The target is a periplasmic protein.

Target sequence: MIKILLFFALLTSSLYSVEMGKSGGCTLTQSNAVKIGYNNMELKEFTYTPKALSGGNFRQLFVGATLHVTLPNTHEKLFVQVLDYKPNKRIKGKPKTGKFITQFTYKGKKKIIAMDYIFDAGVMKVYAELDKATLKEVSKENKMKIWFETDVKYSLCHVK

Starting minibinder: DMKKYLEEMKKEYEENKDDPEKAAEVIFDMKEEIDNNVDDPKERKELQKDYKEWLEEQQKKQQ

Structure prediction before any mutation:
Amino acid sequence: MIKILLFFALLTSSLYSVEMGKSGGCTLTQSNAVKIGYNNMELKEFTYTPKALSGGNFRQLFVGATLHVTLPNTHEKLFVQVLDYKPNKRIKGKPKTGKFITQFTYKGKKKIIAMDYIFDAGVMKVYAELDKATLKEVSKENKMKIWFETDVKYSLCHVK
Amino acid sequence: DMKKYLEEMKKEYEENKDDPEKAAEVIFDMKEEIDNNVDDPKERKELQKDYKEWLEEQQKKQQ
């Protein structure tokens, strides 16, 4: 029986120019059953299109993903696109953090928003505090917190 | 300095290799550090090559 390591070694040879994203480490899998909201309200009318359900890193899962949201009070459409991924340095024993660079489109106007993320215990949480002018029809508060949550699991590539 | 940090993470992997979830997290974190926190492209490619070779060595031990 040809072992997975032999197959992996052949791929490594063909990838001598060192392309790490597809052959290295474990695979991540994200849930398509996501939660989205603002402040304390979970939104029900949305379409989340992930970049990929499985991949080798958060960039492959999320950069290029889109979100279409229908705001509950006004029925206005909010479109969000993930443009980039900026992880913070690793701290042993702490949640993974960083930023997703996004573009919000609302009433034909576009704004780049750096949203914070925290990945802890298999849950990816992404959020931003927005000023009143960005989405003022949705809230009377001076600041609004838009948030997104999904589960992400490591698919184990056991290395014993 | 990144090389030293990565060697510490290899040691962390060895300490946790009997815990599949933590071992997977360390492997994931090593790749993320190289891909995202090494600005010099030449150094990054060298470290990616070293990582790939190290990972292949670990996978052989898994058999």
């Amino acid at each position: 029986m040809i072992k997975i390591l032999l197959f992996f070694a052949l791929l490594t040879s063909s990838l001598y120019s060192v392309e790490m994203g597809k052959s290295g480490g474990c695979t991540l899998t994200q849930s398509n059953a996501v939660k989205i909201g603002y402040n304390n309200m979970e939104l029900k009318e949305f379409t989340y299109t992930p970049k990929a359900l499985s991949g080798g890193n958060f960039r492959q899962l999320f950069v290029g993903a889109t979100l279409h949201v229908t705001l509950p009070n006004t029925h206005e459409k909010l479109f969000v696109q993930v443009l980039d991924y900026k992880p913070n340095k690793r701290i042993k024993g702490k949640p993974k953090t960083g930023k997703f660079i996004t573009q919000f489109t609302y009433k034909g106007k576009k704004k780049i928003i750096a949203m914070d993320y925290i990945f802890d215990a298999g849950v990816m949480k992404v959020y931003a505090e927005l000023d009143k002018a960005t989405l003022k029809e949705v809230s009377k508060e001076n600041k609004m917190k838009i948030w997104f949550e999904t589960d992400v699991k490591y698919s184990l590539c056991h290395v014993k | 300095d990144m090389k030293k940090y990565l060697e510490e993470m290899k040691k962390e992997y060895e300490e946790n290799k009997d815990d599949p979830e933590k071992a997977a997290e360390v492997i994931f974190d090593m790749k993320e550090e190289i891909d995202n926190n090494v600005d010099d492209p030449k150094e990054r490619k060298e470290l990616q090559k070293d990582y790939k070779e190290w990972l292949e060595e670990q996978q052989k031990k898994q058999q």

Every structure and binding change described here is a computer prediction, not a measurement.

## Variant 1: position 5

Changing the binder's tyrosine 5 to phenylalanine should put it ahead of the starting design. In helix 1, Tyr5 hydrogen-bonds to the backbone of the target's Arg90. Phe5 gives up that bond and packs against both Lys89 and Arg90 of the target, whose long carbon stems probably suit a nonpolar ring. This variant becomes the parent, the best design so far and the base for further edits.

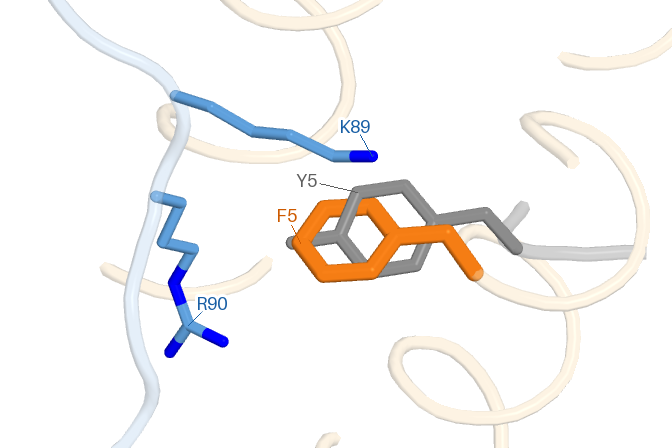
Tyrosine 5 to phenylalanine beside target Lys89 and Arg90, with the old side chain gray, the new one orange and target residues blue. Only one of the repeated predictions is pictured each time, with dashes for its possible hydrogen bonds; the text follows the consensus of the predictions, so the two can differ.

## Variant 2: positions 12 and 56

The predicted outcome of glutamate 12 to proline with glutamate 56 to phenylalanine is a large loss of binding. In the parent, Glu12 forms a salt bridge with target Arg90, while Glu56 in helix 3 rests on target Val159. The variant has no reliable docked structure. Proline removes the charge and may distort helix 1, though either edit could contribute.

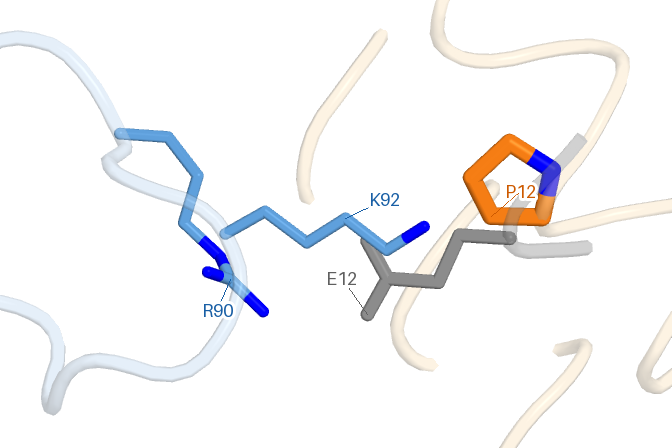
Glutamate 12 to proline near target Arg90 and Lys92.

## Variant 3: positions 5 and 12

For phenylalanine 5 to lysine with glutamate 12 to leucine, the model expects binding to fall sharply. It cannot place the binder with confidence. Together the edits add a positive charge and remove a negative one beside the target's Lys89, Arg90 and Lys92, a plausible electrostatic mismatch.

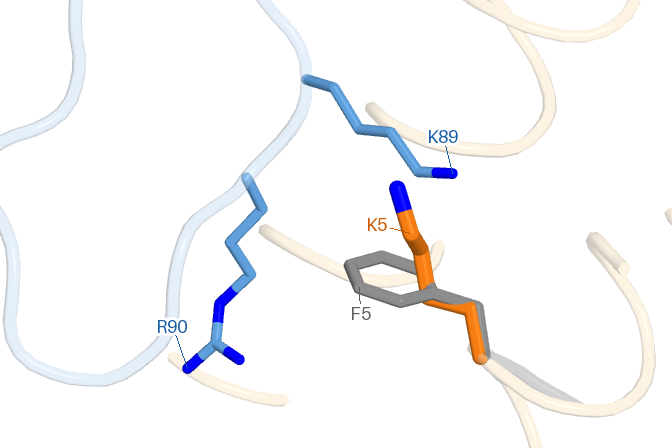
Phenylalanine 5 to lysine near target Lys89 and Arg90, overlaid on the parent's pose.

## Variant 4: positions 24 and 29

After alanine 24 to valine and aspartate 29 to lysine, computed affinity stands below the parent's. Both sit in helix 2, where Ala24 only grazes the target and Asp29 forms salt bridges with target Arg90 and Lys96. The new pose is uncertain, but lysine could turn those attractions into repulsion.

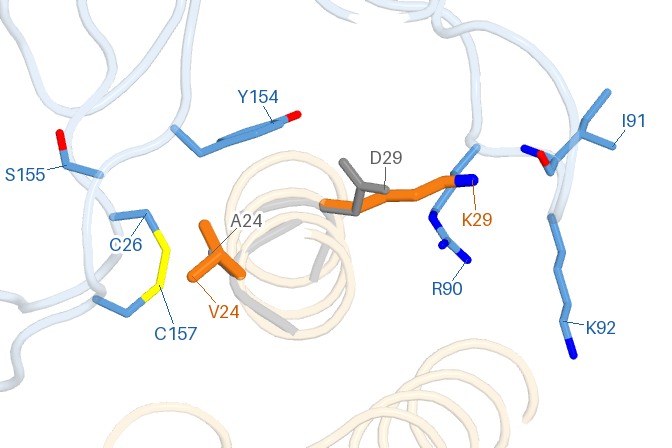
Alanine 24 to valine and aspartate 29 to lysine near target Arg90, Tyr154 and Cys157, overlaid on the parent's pose.

## Variant 5: positions 12 and 31

If glutamate 12 becomes leucine and lysine 31 becomes methionine, the parent is predicted to remain by far the better binder. No dependable pose emerges. The parent's Lys31 merely brushes target Ser23 and Gly24, so suspicion falls on losing Glu12's salt bridge, although this pair cannot prove it.

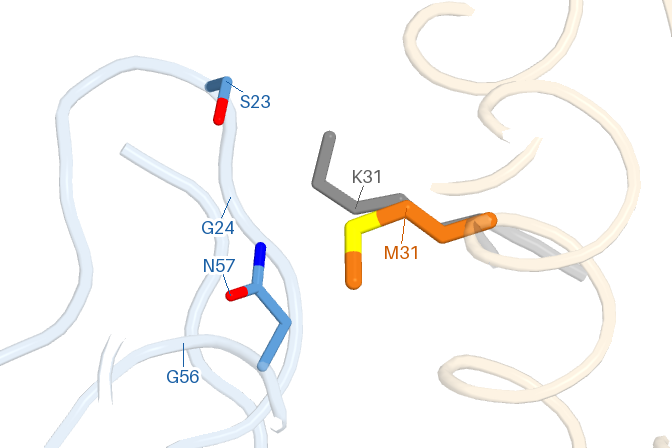
Lysine 31 to methionine near target Ser23 and Gly24, overlaid on the parent's pose.

## Variant 6: position 28

Changing phenylalanine 28 to aspartate should leave the binder behind the parent. Phe28 in helix 2 nestles among the target's Leu28, Asn57, Phe58, Lys96 and Tyr154. A small, charged side chain probably cannot replace that largely hydrophobic packing, and the model finds no convincing arrangement for the variant.

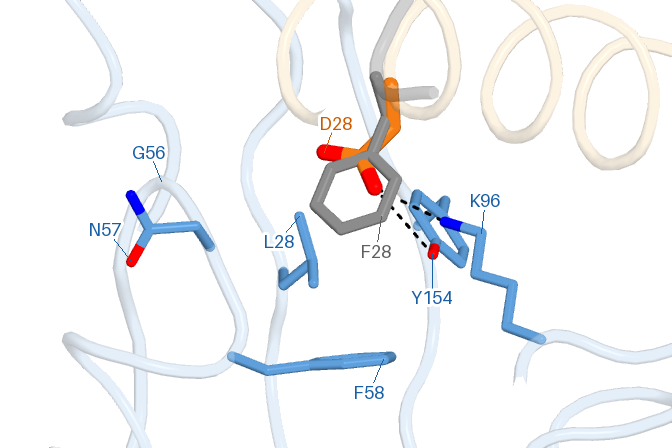
Phenylalanine 28 to aspartate among target Leu28, Phe58, Lys96 and Tyr154.

## Variant 7: positions 5 and 25

Phenylalanine 5 to tyrosine with glutamate 25 to aspartate gives no real change in predicted binding. Tyr5 makes only glancing contact with target Arg90. Asp25 keeps glutamate's salt bridge to target Lys96 and trades packing on target Tyr154 for a hydrogen bond. The effects may offset each other, and the parent stays.

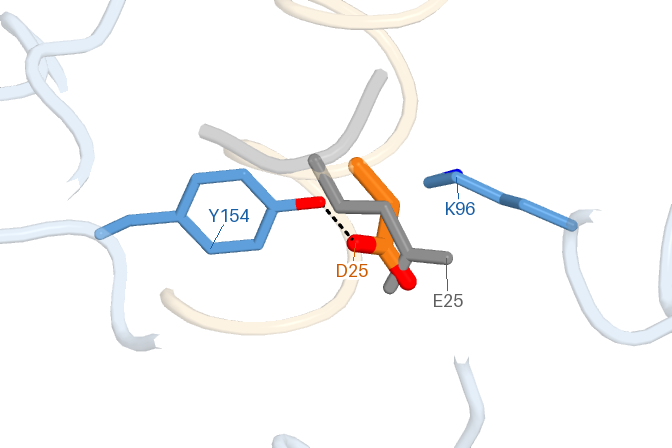
Glutamate 25 to aspartate beside target Lys96 and Tyr154.

## Variant 8: positions 25, 32 and 33

For glutamate 25 to glutamine, glutamate 32 to glutamine and glutamate 33 to serine, the model expects binding to drop steeply. These helix 2 acids engage the target's Lys96, Tyr85 and Arg90, respectively. The variant's placement is unresolved, but stripping so much negative charge from a face that meets basic residues is a likely cause.

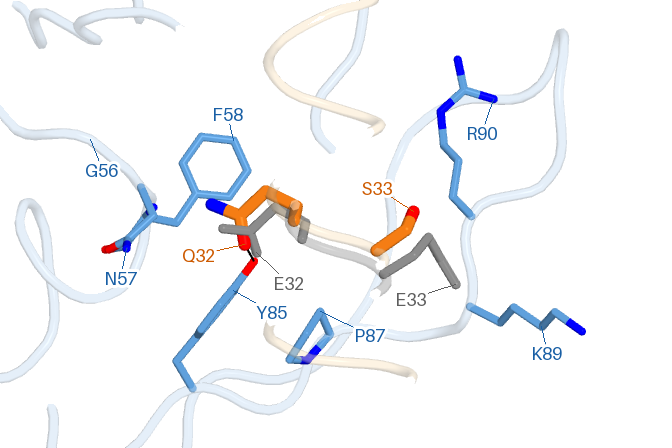
Glutamate 32 to glutamine and glutamate 33 to serine near target Tyr85, Lys89 and Arg90.

## Variant 9: positions 25 and 36

With glutamate 25 to alanine and asparagine 36 to tyrosine, computed affinity stands above the parent's. Asn36 touches only Pro87 on the target. Tyr36 spreads across target Arg59, Tyr85 and Pro87 and hydrogen-bonds to the arginine. Ala25 loses the salt bridge to target Lys96, which now pairs with the binder's Glu32 rather than Asp29. The broader aromatic contact may drive the gain, but the edits come together and both pass into the new parent.

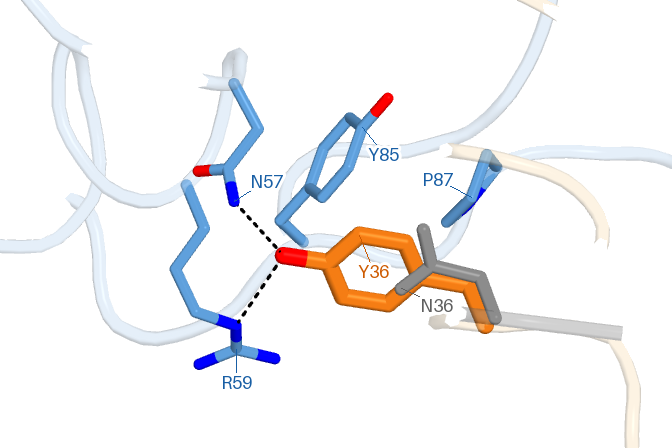
Asparagine 36 to tyrosine beside target Arg59, Tyr85 and Pro87.

## Variant 10: position 28

If phenylalanine 28 becomes aspartate in this new background, the parent is predicted to be the better binder. Phe28 contacts the target's Cys26, Leu28, Phe58, Lys96 and Tyr154, while Asp28 retains only Tyr154. The binder's Met9 and Glu12 also lose their contacts with target Arg90. Reduced packing probably explains much of the decline.

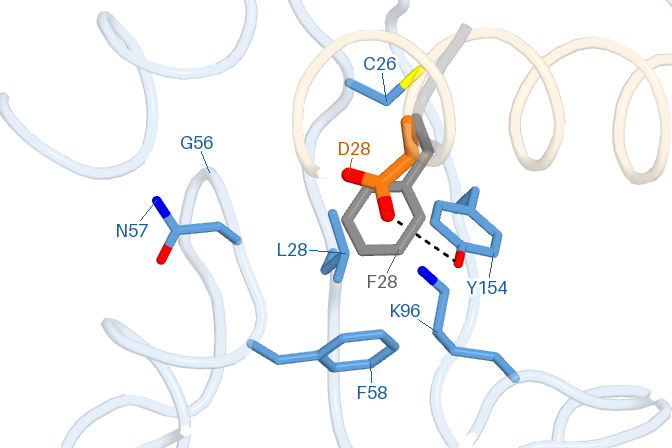
Phenylalanine 28 to aspartate among target Cys26, Leu28, Phe58 and Tyr154.

## Variant 11: positions 28, 37 and 52

If phenylalanine 28 to aspartate, asparagine 37 to phenylalanine and lysine 52 to asparagine are tested together, the variant should come out far ahead of the parent. Asp28 again touches only target Tyr154. But where Asn37 hardly reaches the target's loop, Phe37 lies against its Pro87, Asn88 and Lys89. In helix 3, Lys52 has no lasting contact, whereas Asn52 hydrogen-bonds to the backbone of target Lys22 and Gly24.

Since Asp28 alone sets the same parent back, the gain appears to need one or both of the other edits. All three carry forward into the new parent.

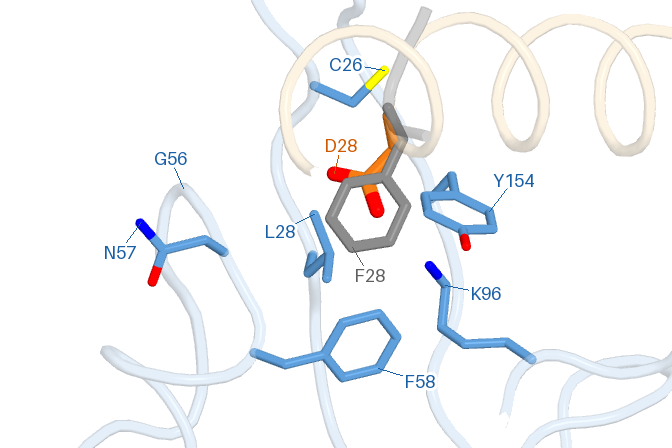
Phenylalanine 28 to aspartate near target Leu28, Phe58 and Tyr154.

## Variant 12: positions 12 and 21

The modelled outcome of glutamate 12 to lysine with glutamate 21 to lysine is a heavy loss of binding. Glu12 pairs with target Arg90, and Glu21 skims target Lys153 and Tyr154. Both edits put positive charge near positive charge, so repulsion is plausible, though there is no trustworthy pose to check.

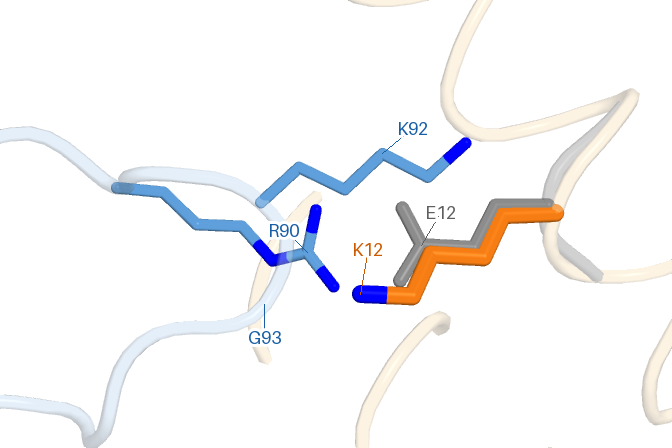
Glutamate 12 to lysine near target Arg90 and Lys92, overlaid on the parent's pose.

## Variant 13: position 37

For phenylalanine 37 to proline, the model expects binding to fall a long way. The ring covering target Pro87, Asn88 and Lys89 disappears, and the docking becomes uncertain. Proline may also disturb helix 2, so lost packing need not be the whole explanation.

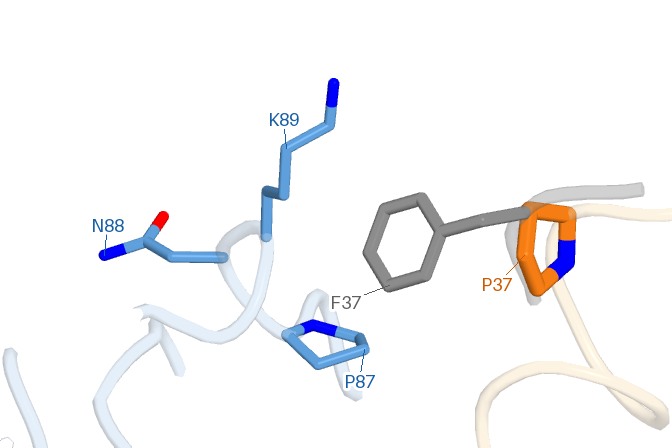
Phenylalanine 37 to proline beside target Pro87, Asn88 and Lys89.

## Variant 14: position 12

After glutamate 12 to tryptophan, predicted affinity stands far below the parent's. Trp12 packs against target Lys92 and Gly93 but cannot form the salt bridge to target Arg90, and the binder's Met9 and Glu33 stop packing on that arginine. This lone edit suggests that the acid matters more here than bulk, consistent with every other replacement tried at this position.

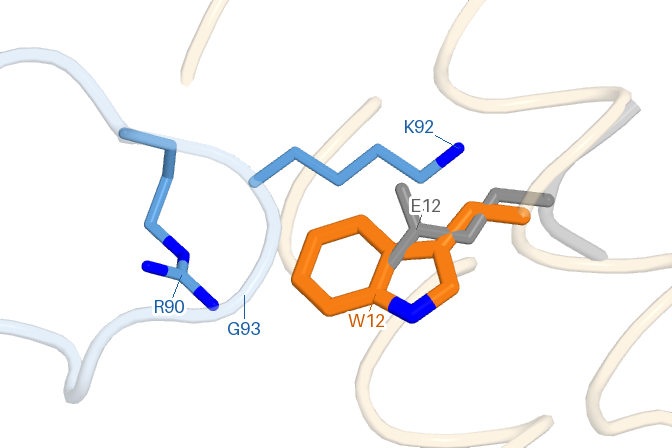
Glutamate 12 to tryptophan beside target Arg90, Lys92 and Gly93.

## Variant 15: positions 36 and 51

If tyrosine 36 becomes arginine and tyrosine 51 becomes histidine, the parent is expected to bind much better than the variant. Arg36 loses tyrosine's packing on target Tyr85 and brings a like charge close to target Arg59. His51 adds a hydrogen bond to the backbone of target Gly24, apparently too little to compensate. The binder's Glu12 also loses its salt bridge.

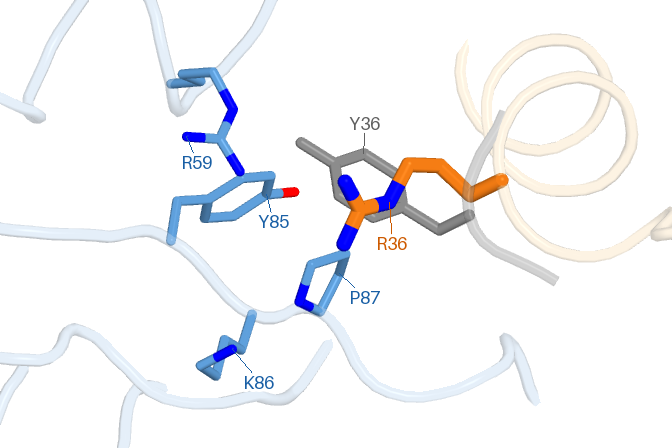
Tyrosine 36 to arginine near target Arg59, Tyr85 and Pro87.

## Variant 16: positions 9, 37 and 56

Methionine 9 to tyrosine, phenylalanine 37 to threonine and glutamate 56 to lysine should together land far behind the parent. Tyr9 packs on target Arg90 as methionine does. Thr37, however, loses steady contact with the target's Pro87 loop, and Lys56 rests on target Val159 in place of Glu56's salt bridge to target Lys22. Either loss could matter.

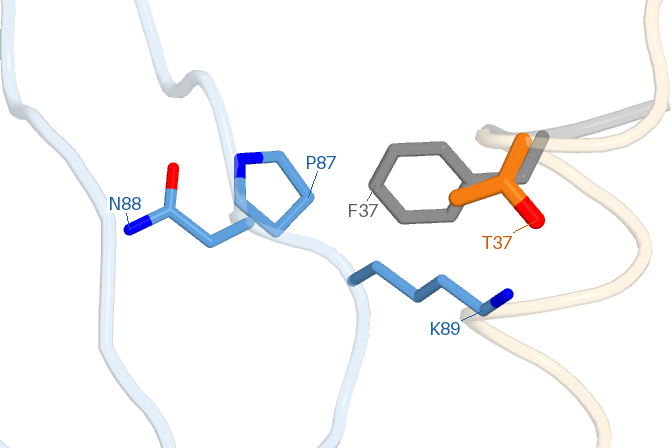
Phenylalanine 37 to threonine near target Pro87, Asn88 and Lys89.

## Variant 17: positions 28 and 51

Aspartate 28 to glutamine with tyrosine 51 to arginine brings a large predicted loss of binding. Gln28 gains hydrogen bonds to the backbone of target Cys26 and Gly56, and Arg51 gains one to that of target Ser23. Meanwhile, the binder's Lys31 and Asn52 lose their bonds to target Gly24 and Lys22, respectively. These trades do not clearly explain so large a drop, though the shift toward positive charge may contribute.

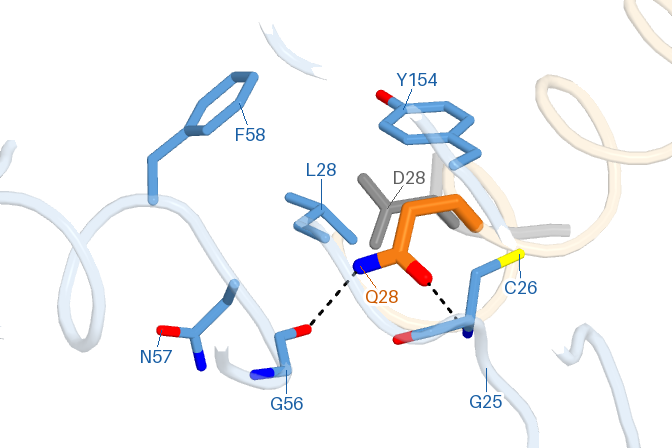
Aspartate 28 to glutamine among target Cys26, Leu28, Gly56 and Tyr154.

## Variant 18: positions 28 and 56

For aspartate 28 to lysine with glutamate 56 to arginine, the model expects binding to fall markedly. It settles on no clear pose. Arg56 cannot keep glutamate's salt bridge to target Lys22, and Lys28 would sit near target Lys96, so either charge reversal could be responsible.

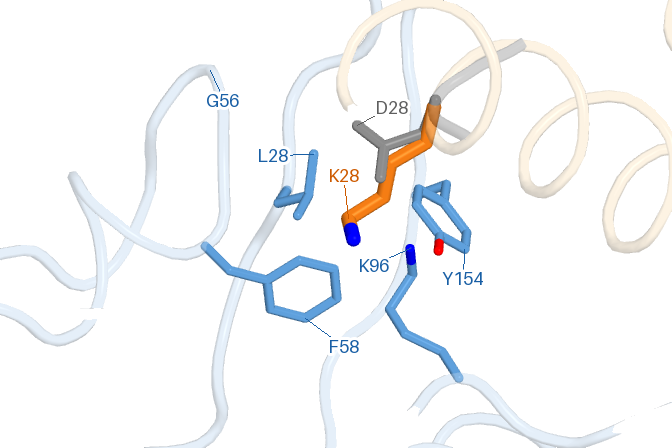
Aspartate 28 to lysine near target Phe58, Lys96 and Tyr154, overlaid on the parent's pose.

## Variant 19: positions 33 and 36

After glutamate 33 to aspartate and tyrosine 36 to valine, computed affinity stands far below the parent's. Asp33 keeps the hydrogen bond to the backbone of target Arg90, but its packing shifts to target Lys89. Val36 leaves target Tyr85 and scarcely reaches Pro87, and the binder's Asn52 loses hold of target Lys22. The missing ring is a likely contributor, though the edits are not separated.

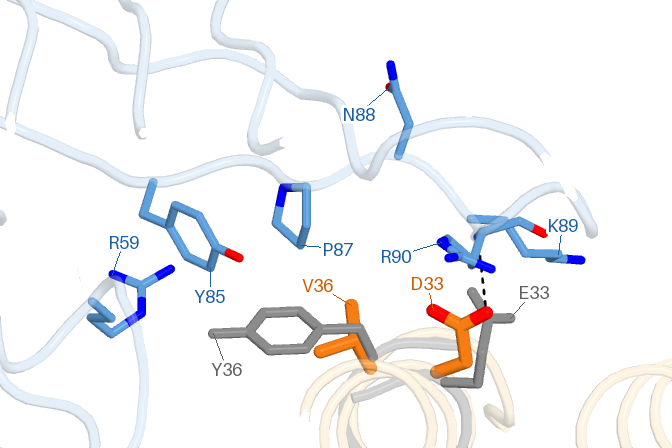
Glutamate 33 to aspartate and tyrosine 36 to valine near target Tyr85, Pro87, Lys89 and Arg90.

## What this target wants

Variant 11 is the best design overall, predicted to bind far better than the start through a confidently modelled interface. It carries Phe5, Ala25, Asp28, Tyr36, Phe37 and Asn52.

Final sequence: DMKKFLEEMKKEYEENKDDPEKAAAVIDDMKEEIDYFVDDPKERKELQKDYNEWLEEQQKKQQ

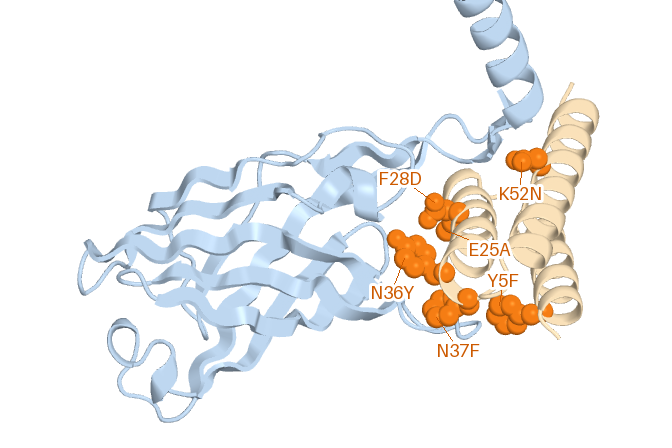
The final complex, with the target pale blue, the binder pale orange and side chains that differ from the start as orange spheres.

The predictions favor acids facing the target's basic residues. The binder's Glu12 has the clearest support, pairing with target Arg90. Asp29, Glu32 and Glu33 complete the binder's network around target Arg90 and Lys96, and its Glu56 meets target Lys22.

They also favor aromatic rings along the target's stretch from Tyr85 to Arg90, supplied by the binder's Phe5, Tyr36 and Phe37. In helix 3, the small amide of Asn52 suits the target's backbone at Lys22 and Gly24. The evidence for Tyr36, Phe37 and Asn52 comes mostly from combined edits. Binder position 25 can be small, and position 28 fares better with phenylalanine in direct comparisons, even though the best design carries aspartate.

The model disfavors variants that add lysine or arginine to the binding face, remove several acids at once, put proline in the contact helices or shrink the rings at binder positions 36 and 37.